# Reading a minibinder's interface with LicT

The target is the transcription antiterminator LicT, represented by this sequence: MTYHLVNAKSDVAQVQETIQITNLINGIIDIIQLQYSMQLDTSSFNYSRFISHLRILLVRFLRNKHRDEAPLDPAMLGFMKIKYSKAYETADRIAIYLQAKMNWTLDTDDKFYLVLHIWRVTSRQEN

The starting binder is a 64-residue minibinder: MSEELRELFERLAEFLVEYAKQLKNRVGMSDPRRRVQLRDMLEILEEMLEEEEREERRRRRRRQ

A model of the two together, with the target as the first chain:
Amino acid sequence: MTYHLVNAKSDVAQVQETIQITNLINGIIDIIQLQYSMQLDTSSFNYSRFISHLRILLVRFLRNKHRDEAPLDPAMLGFMKIKYSKAYETADRIAIYLQAKMNWTLDTDDKFYLVLHIWRVTSRQEN
Amino acid sequence: MSEELRELFERLAEFLVEYAKQLKNRVGMSDPRRRVQLRDMLEILEEMLEEEEREERRRRRRRQ
Repeated sequence: MTYHLVNAKSDVAQVQETIQITNLINGIIDIIQLQYSMQLDTSSFNYSRFISHLRILLVRFLRNKHRDEAPLDPAMLGFMKIKYSKAYETADRIAIYLQAKMNWTLDTDDKFYLVLHIWRVTSRQEN
Repeated sequence: MSEELRELFERLAEFLVEYAKQLKNRVGMSDPRRRVQLRDMLEILEEMLEEEEREERRRRRRRQ
């Protein structure tokens, strides 16, 4: 009996988690599309890879998991701010959105990761 | 081509090497998800460098 009850609760929690992540991803994509005045190609490999990595990031925050390692040197993000300023600004807007909606604080690694993926999905849509 | 652009490429290459070292030195390299993230980051940085080289070639052709 306990096995069946625990599994049923786990399945419901998993469904609710998936719905919440999907809503957050939709908000993130909206921010990118607004910032770049474009529609992202949802059939591209770069889009699919970005979505997969977004899910990993968001699940970590939903499950309150912490990385055991120190954040990367902020100087790496500083270079991106100068050279890839639009991707950096977009990543910063996403960080603000997640802070406001969920009270999550993205670290330097999270922002750096977003900058790279935003650049690729907006600059390198599958040819 | 400007010396500024050449210097930028050199800085990006140094950045890639240093960043890869920092990621590999993190204890989380045993985590399969973290290894995938590292590989993807390095891949994107390489693509950024390739795009900078393509932009430089396009600028040279336009000036000619």

The binder has two helices joined by a short loop. Helix 1 lies along the target's Leu72, Met76 and Phe79. Helix 2 covers the target's Phe112, Tyr113, Leu116 and Trp119, and reaches its charged Arg49, Arg120, Glu69 and Asp109.

Every structure here is computed, and every effect on binding comes from a computational score, not an experiment. Each design is compared with the parent sequence, the best one up to that point.

## Helix 1 and the surface around target Phe79

The first design, Q22A/L23V, shortens two helix 1 side chains that have no lasting contact with LicT. Its predicted affinity, set against the starting sequence, comes out ahead. Neither new residue touches the target, but binder Met1, Glu4 and Leu8 gain contacts while Leu12, Phe15 and Tyr19 each lose one. The effect is probably indirect, through how helix 1 settles. This becomes the parent sequence.

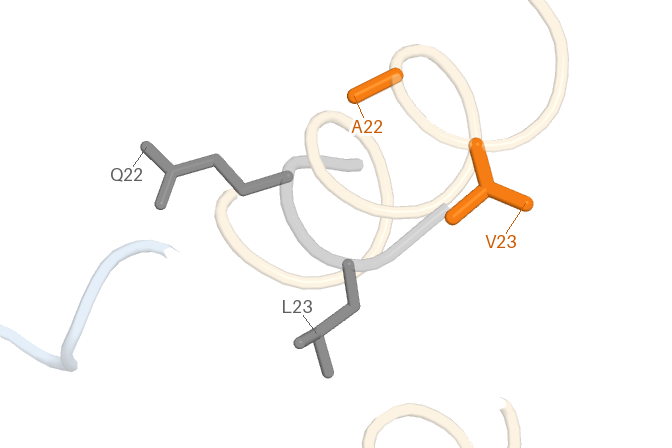
Q22A/L23V, with the old binder laid onto the new pose, old side chains gray and new ones orange; target residues, blue in other close-ups, are too distant to draw. Only one of the repeated predictions is pictured each time, with dashes for its possible hydrogen bonds; the text counts only contacts that most of the models share.

Next is Y19I/R33E/E50D/E55K. Binder Tyr19 rests against and hydrogen-bonds to target Glu69, Arg33 grazes target Ile56, and the two glutamates make no steady contact. Carrying these substitutions, the binder is predicted to form a stronger interaction than its parent. Ile19 now nestles against the target's Met76, Phe79 and Phe112. Covering that greasy patch with a branched hydrocarbon is a plausible reason, though no substitution is tested alone. All four are kept.

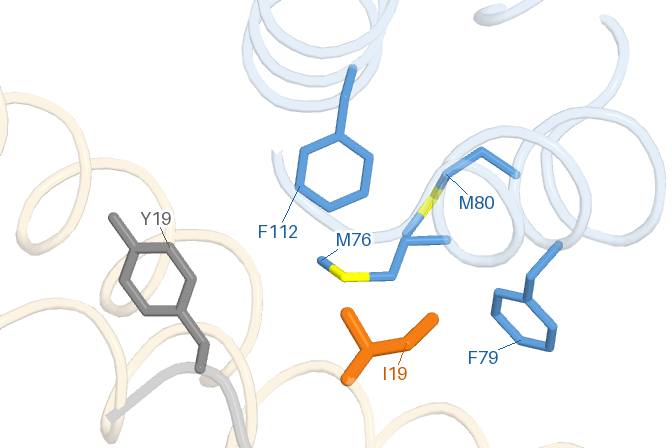
Y19I beside target Met76, Phe79, Met80 and Phe112.

In L16M/R26F, the outgoing Leu16 touches target Phe79, while Arg26 lies on target Leu72 and hydrogen-bonds to the backbone of target Ala70 and Pro71. Adding this pair is expected to leave binding about the same. Met16 loses contact and Phe26 only brushes target Glu69, but binder Leu8 and Arg11 reach target Phe79, perhaps compensating. The parent stays.

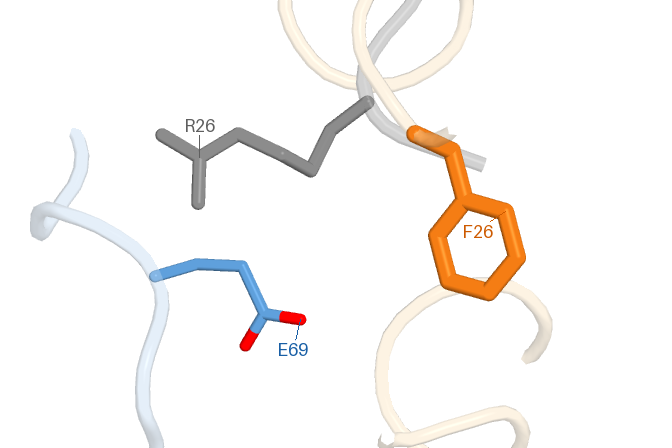
R26F near target Glu69.

## The middle of helix 2 and its flanks

F15K/I44E puts charges in place of Phe15, which touches target Phe79, and Ile44, which sits among the target's Leu116, His117, Trp119 and Arg120. The computed interface is likely far worse than the parent's. No reliable pose emerges, so there are no new contacts to read. Burying a glutamate where isoleucine fitted would cost it its surrounding water, a likely problem, though Lys15 may contribute. Both are dropped.

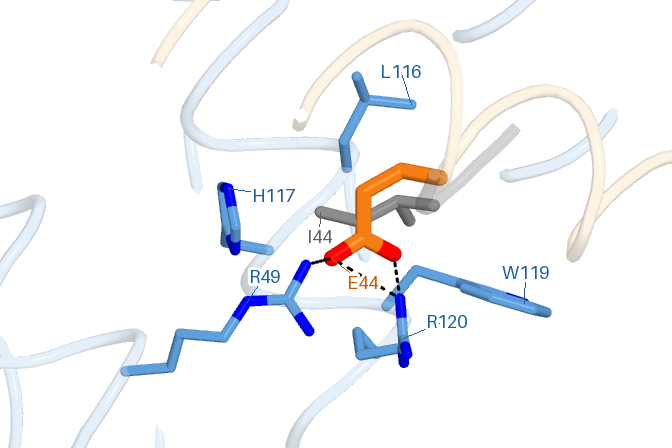
I44E with target Arg49, Leu116, His117, Trp119 and Arg120.

I19V/D40N trims Ile19 on its hydrophobic patch and neutralizes Asp40, which forms salt bridges with target Arg49 and Arg120 and hydrogen bonds with target Tyr113 and His117. The prediction is that the binder holds LicT less tightly. Asn40 keeps the hydrogen bonds but not the salt bridges, and Val19 scarcely reaches target Met76. Either loss could account for the decline, and the parent stands.

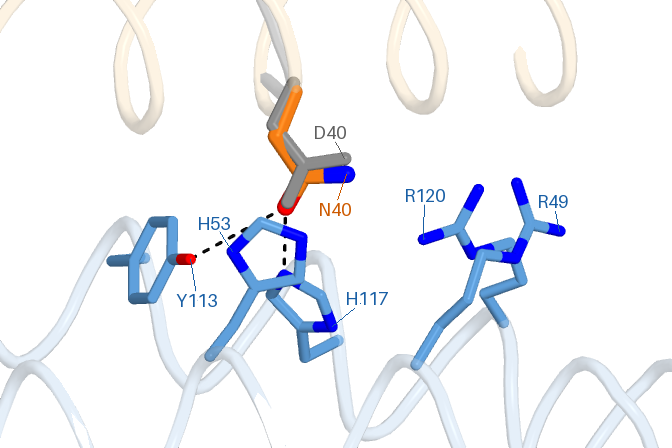
D40N among target Arg49, His53, Tyr113, His117 and Arg120.

I19V/R26A/R34M combines the same trim with the removal of two arginines. Arg26 holds the backbone of the target's loop, and Arg34 forms salt bridges with target Glu69 and Asp109. This variant's modelled affinity comes out behind the parent's. The binder shifts, with Ala26 meeting target Arg60 and Lys65, Val19 leaving its patch, and Met34 making no steady contact. The arginines may help position the binder, although Val19 clouds the comparison. Nothing is kept.

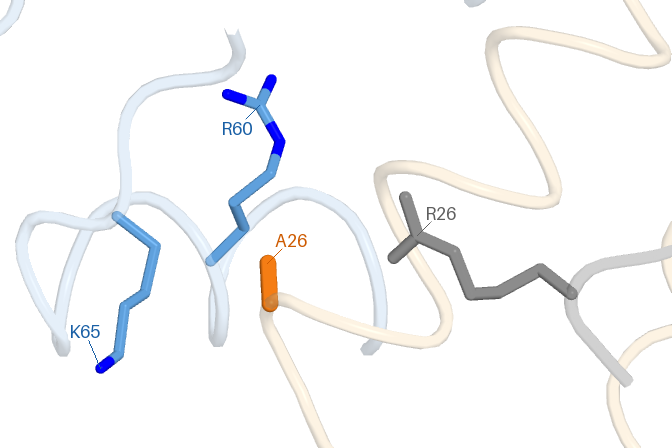
R26A with target Arg60 and Lys65.

## Around target Phe79, Tyr84 and Trp119

F15T/E51S/R62L replaces Phe15 on target Phe79, Glu51 on target Trp119, and Arg62, which has no target partner. The resulting interaction is computed to be stronger than the parent's. Thr15 and Ser51 keep the same aromatic partners, while binder Glu52 trades a salt bridge with target Lys83 for a hydrogen bond to target Tyr84. Small side chains seem sufficient at 15 and 51, though the contacts do not clearly explain the gain. This is the new parent sequence.

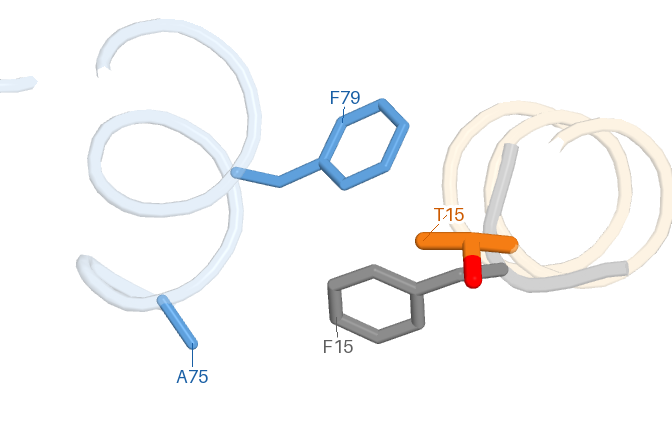
F15T beside target Ala75 and Phe79.

R39E/E52A reverses the charge at Arg39, which has no steady target contact, and removes the glutamate bonded to target Tyr84. Adding the pair should make predicted binding much weaker. Neither new residue engages LicT, and binder Thr15 and Leu16 come off target Phe79. The missing hydrogen bond may matter, but so may the altered charge along helix 2. The parent is retained.

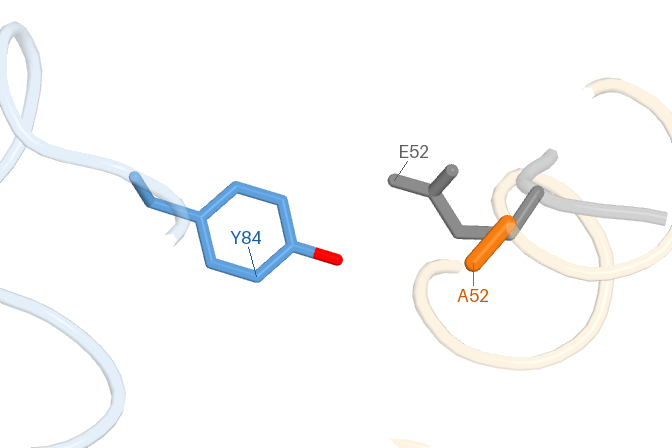
E52A next to target Tyr84.

L16Y/M29L/E33F/M41L spans both helices. Leu16 touches target Phe79, Met29 skims target Glu69, Glu33 has no steady partner, and Met41 lies against the target's Leu72, Phe112, Tyr113 and Leu116. The modelled interface is likely much poorer than the parent's. The pose moves: Phe33 finds target Ile56, but Tyr16 loses contact and Leu41 misses target Tyr113. Branched leucine may fit less well than flexible methionine, though the blame cannot be divided. All four are discarded.

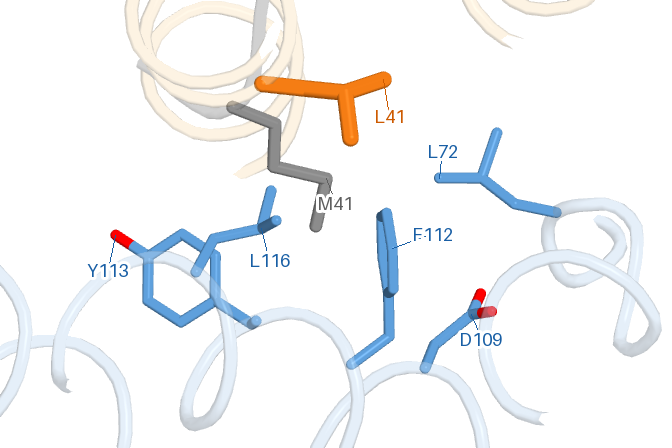
M41L among target Leu72, Asp109, Phe112, Tyr113 and Leu116.

## The hydrophobic surface around target Met76 and Met80

L16M/I19D/E33D changes Leu16 on target Phe79, Ile19 on target Met76, Phe79 and Phe112, and the unpartnered Glu33. By prediction, it leaves the binder gripping far less tightly. In a shifted pose, Asp19 only grazes target Glu69, Met16 is out of contact, and Asp33 touches target Ile56. Since L16M was tolerated in an earlier design, a charge facing the hydrophobic patch is the leading suspect. The parent stays.

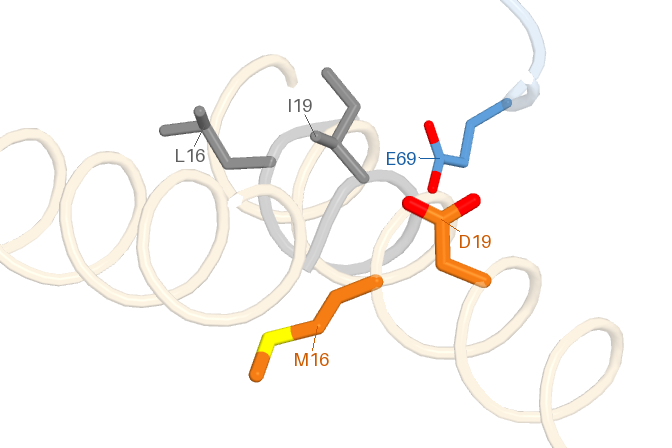
I19D and L16M, with target Glu69.

I19T/E47D makes that same isoleucine smaller and polar, and shortens Glu47, which leans on target Trp119 and pairs with target Arg120. In predicted affinity, the variant falls behind the parent. Asp47 preserves both contacts, whereas Thr19 leaves the patch for target Leu72. That points to position 19, where valine, aspartate and threonine all fail to reproduce isoleucine's packing. Neither substitution is kept.

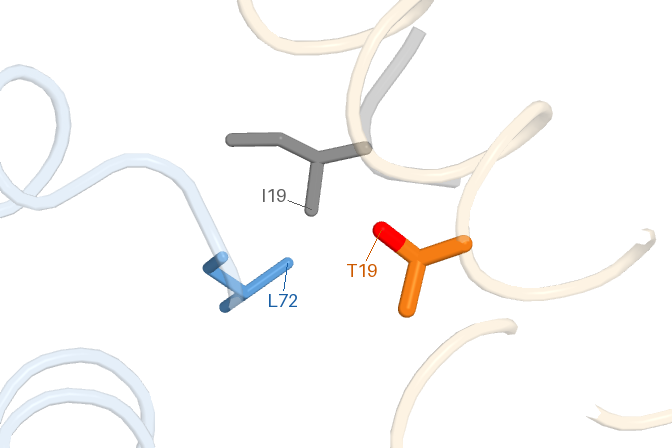
I19T beside target Leu72.

L12W/R34F/Q37V/E52I enlarges Leu12, which touches target Phe79 and Lys83. It also replaces three polar residues: Arg34 at target Glu69 and Asp109, Gln37 on target Tyr113, and Glu52 at target Tyr84. With these, the binder forms a far weaker modelled interaction than its parent. It repositions, with Trp12 spreading over the hydrophobic patch, Val37 meeting target His53 and Ile56, and Ile52 meeting target Phe79 and Tyr84. Phe34 finds no partner. The new packing apparently cannot repay the lost polar bonds and displaced pose, and the design is set aside.

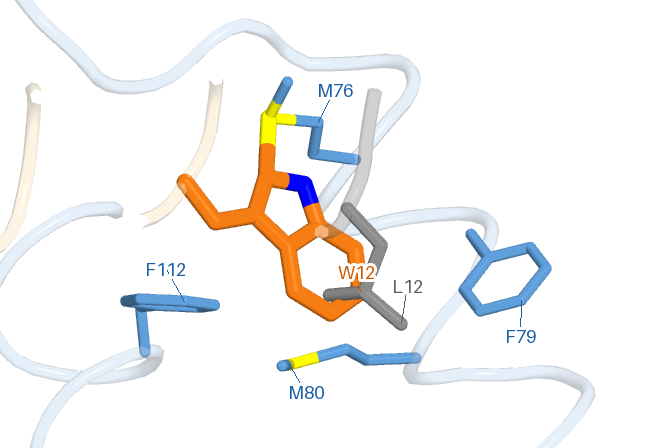
L12W against target Met76, Phe79, Met80 and Phe112.

E47V/M48F/E52K alters Glu47 at target Trp119 and Arg120, Glu52 at target Tyr84, and Met48, which fits among the target's Met80, Tyr84, Leu116 and Trp119. These substitutions are expected to weaken binding greatly. The binder cannot be placed with confidence, so any explanation is tentative. A rigid ring may not fit where methionine did, and losing two acids while adding a lysine may sit badly near target Arg120 and Lys83. The parent is unchanged.

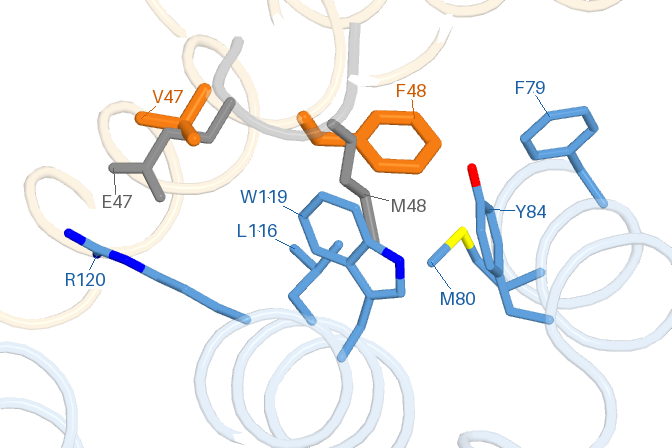
M48F and E47V with target Phe79, Met80, Tyr84, Leu116, Trp119 and Arg120.

## The binder's turn and the target's Glu69 loop

L8A/S30A shortens Leu8, which has no steady target contact in the parent, and Ser30, a loop residue hydrogen-bonded to target Glu69. The computed interface is likely better than the parent's. Ala8 remains out of contact, Ala30 just brushes target Glu69, and binder Glu33 settles onto target Ile56. These small changes offer no clear explanation, but the serine's hydrogen bond appears dispensable. Both alanines enter the parent sequence.

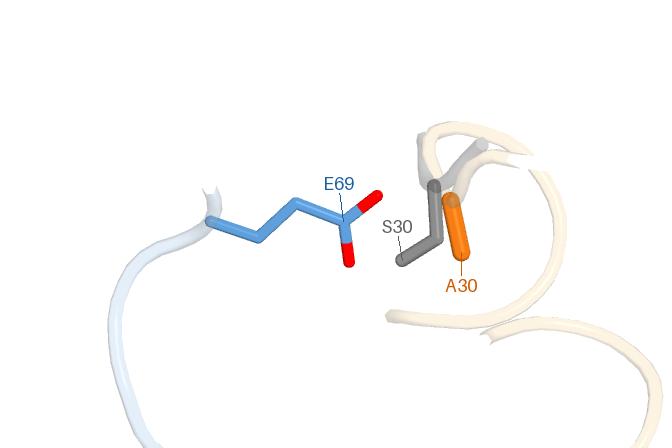
S30A next to target Glu69.

N25E/V27I changes two residues late in helix 1, neither in regular contact with LicT. The binder probably holds on about as tightly, according to the prediction. The new side chains also stay clear of the target, which would explain the lack of effect. The parent is kept.

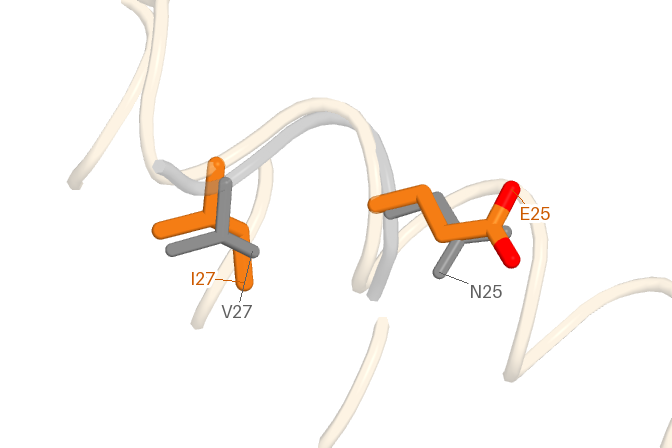
N25E/V27I, with no target residue near enough to draw.

L16V/D31H/R34Y replaces Leu16 on target Phe79, Asp31, which has a backbone hydrogen bond with target Glu69 despite their like charges, and Arg34, which bridges target Glu69 and Asp109. Set against the parent, its predicted affinity comes out far behind. Val16 keeps its contact, His31 hardly meets target Glu69, and Tyr34 rests on target Arg67 without either salt bridge. Losing those polar links is a likely cause. None of the three is adopted.

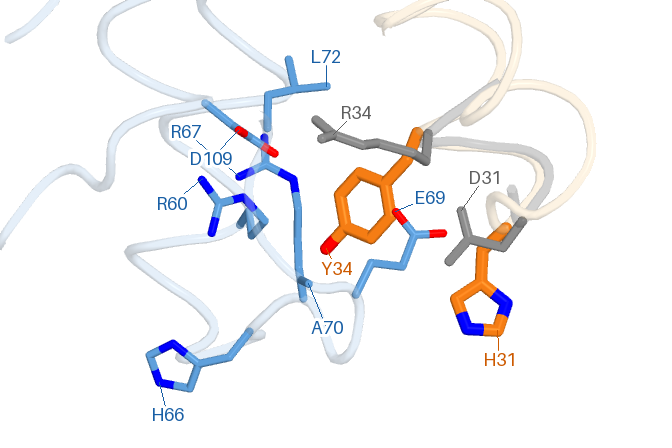
R34Y and D31H, with target residues including Arg67, Glu69 and Asp109.

L16E/R26D/R34A puts acids in place of Leu16, on target Phe79, and Arg26, on the target's loop backbone, and again removes the salt-bridging Arg34. The binder's computed interaction is far weaker than the parent's. The pose shifts, and none of the new residues holds a contact. Added negative charge near target Glu69 and Asp109 plausibly compounds the loss of packing and salt bridges. The parent stands.

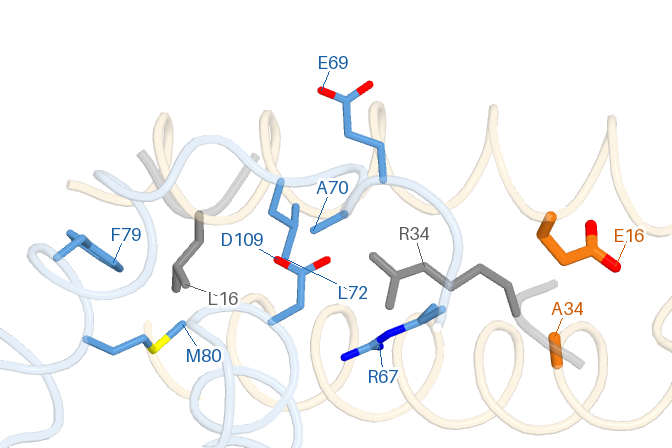
R34A and L16E, with target residues including Glu69, Phe79 and Asp109.

## The whole interface

The best design overall is the one produced by L8A/S30A, which also inherits Q22A/L23V, Y19I/R33E/E50D/E55K and F15T/E51S/R62L. Its interface is confidently modelled, and it is predicted to bind far better than the starting binder.

Its sequence is: MSEELREAFERLAETLVEIAKAVKNRVGMADPERRVQLRDMLEILEEMLDSEERKERRRRRLRQ

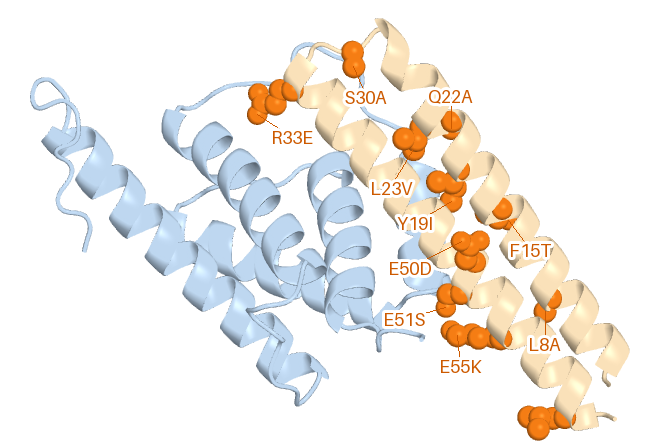
The final complex, with LicT pale blue, the binder pale orange, and side chains that differ from the start as orange spheres.

The predictions favor a hydrophobic center bordered by matched charges, although substitutions always came in groups, so each position's role is inferred. On binder helix 1, isoleucine at 19 suits the target's Met76, Phe79 and Phe112, supported by Leu12, Thr15 and Leu16. On helix 2, nonpolar Met41, Ile44, Leu45 and Met48 surround target Leu116.

At the borders, the predictions favor binder Arg34 facing target Glu69 and Asp109, acids at binder positions 40, 43 and 47 facing the target's Arg49 and Arg120 region, and binder Glu52 reaching target Tyr84. Every design that replaces Arg34 or Glu52 fares worse. Small side chains suffice at binder positions 8, 15, 30 and 51.

They disfavor charges in the hydrophobic center, smaller or polar residues at binder position 19, and trading the salt bridges to target Glu69, Asp109 and Arg120 for hydrophobic bulk.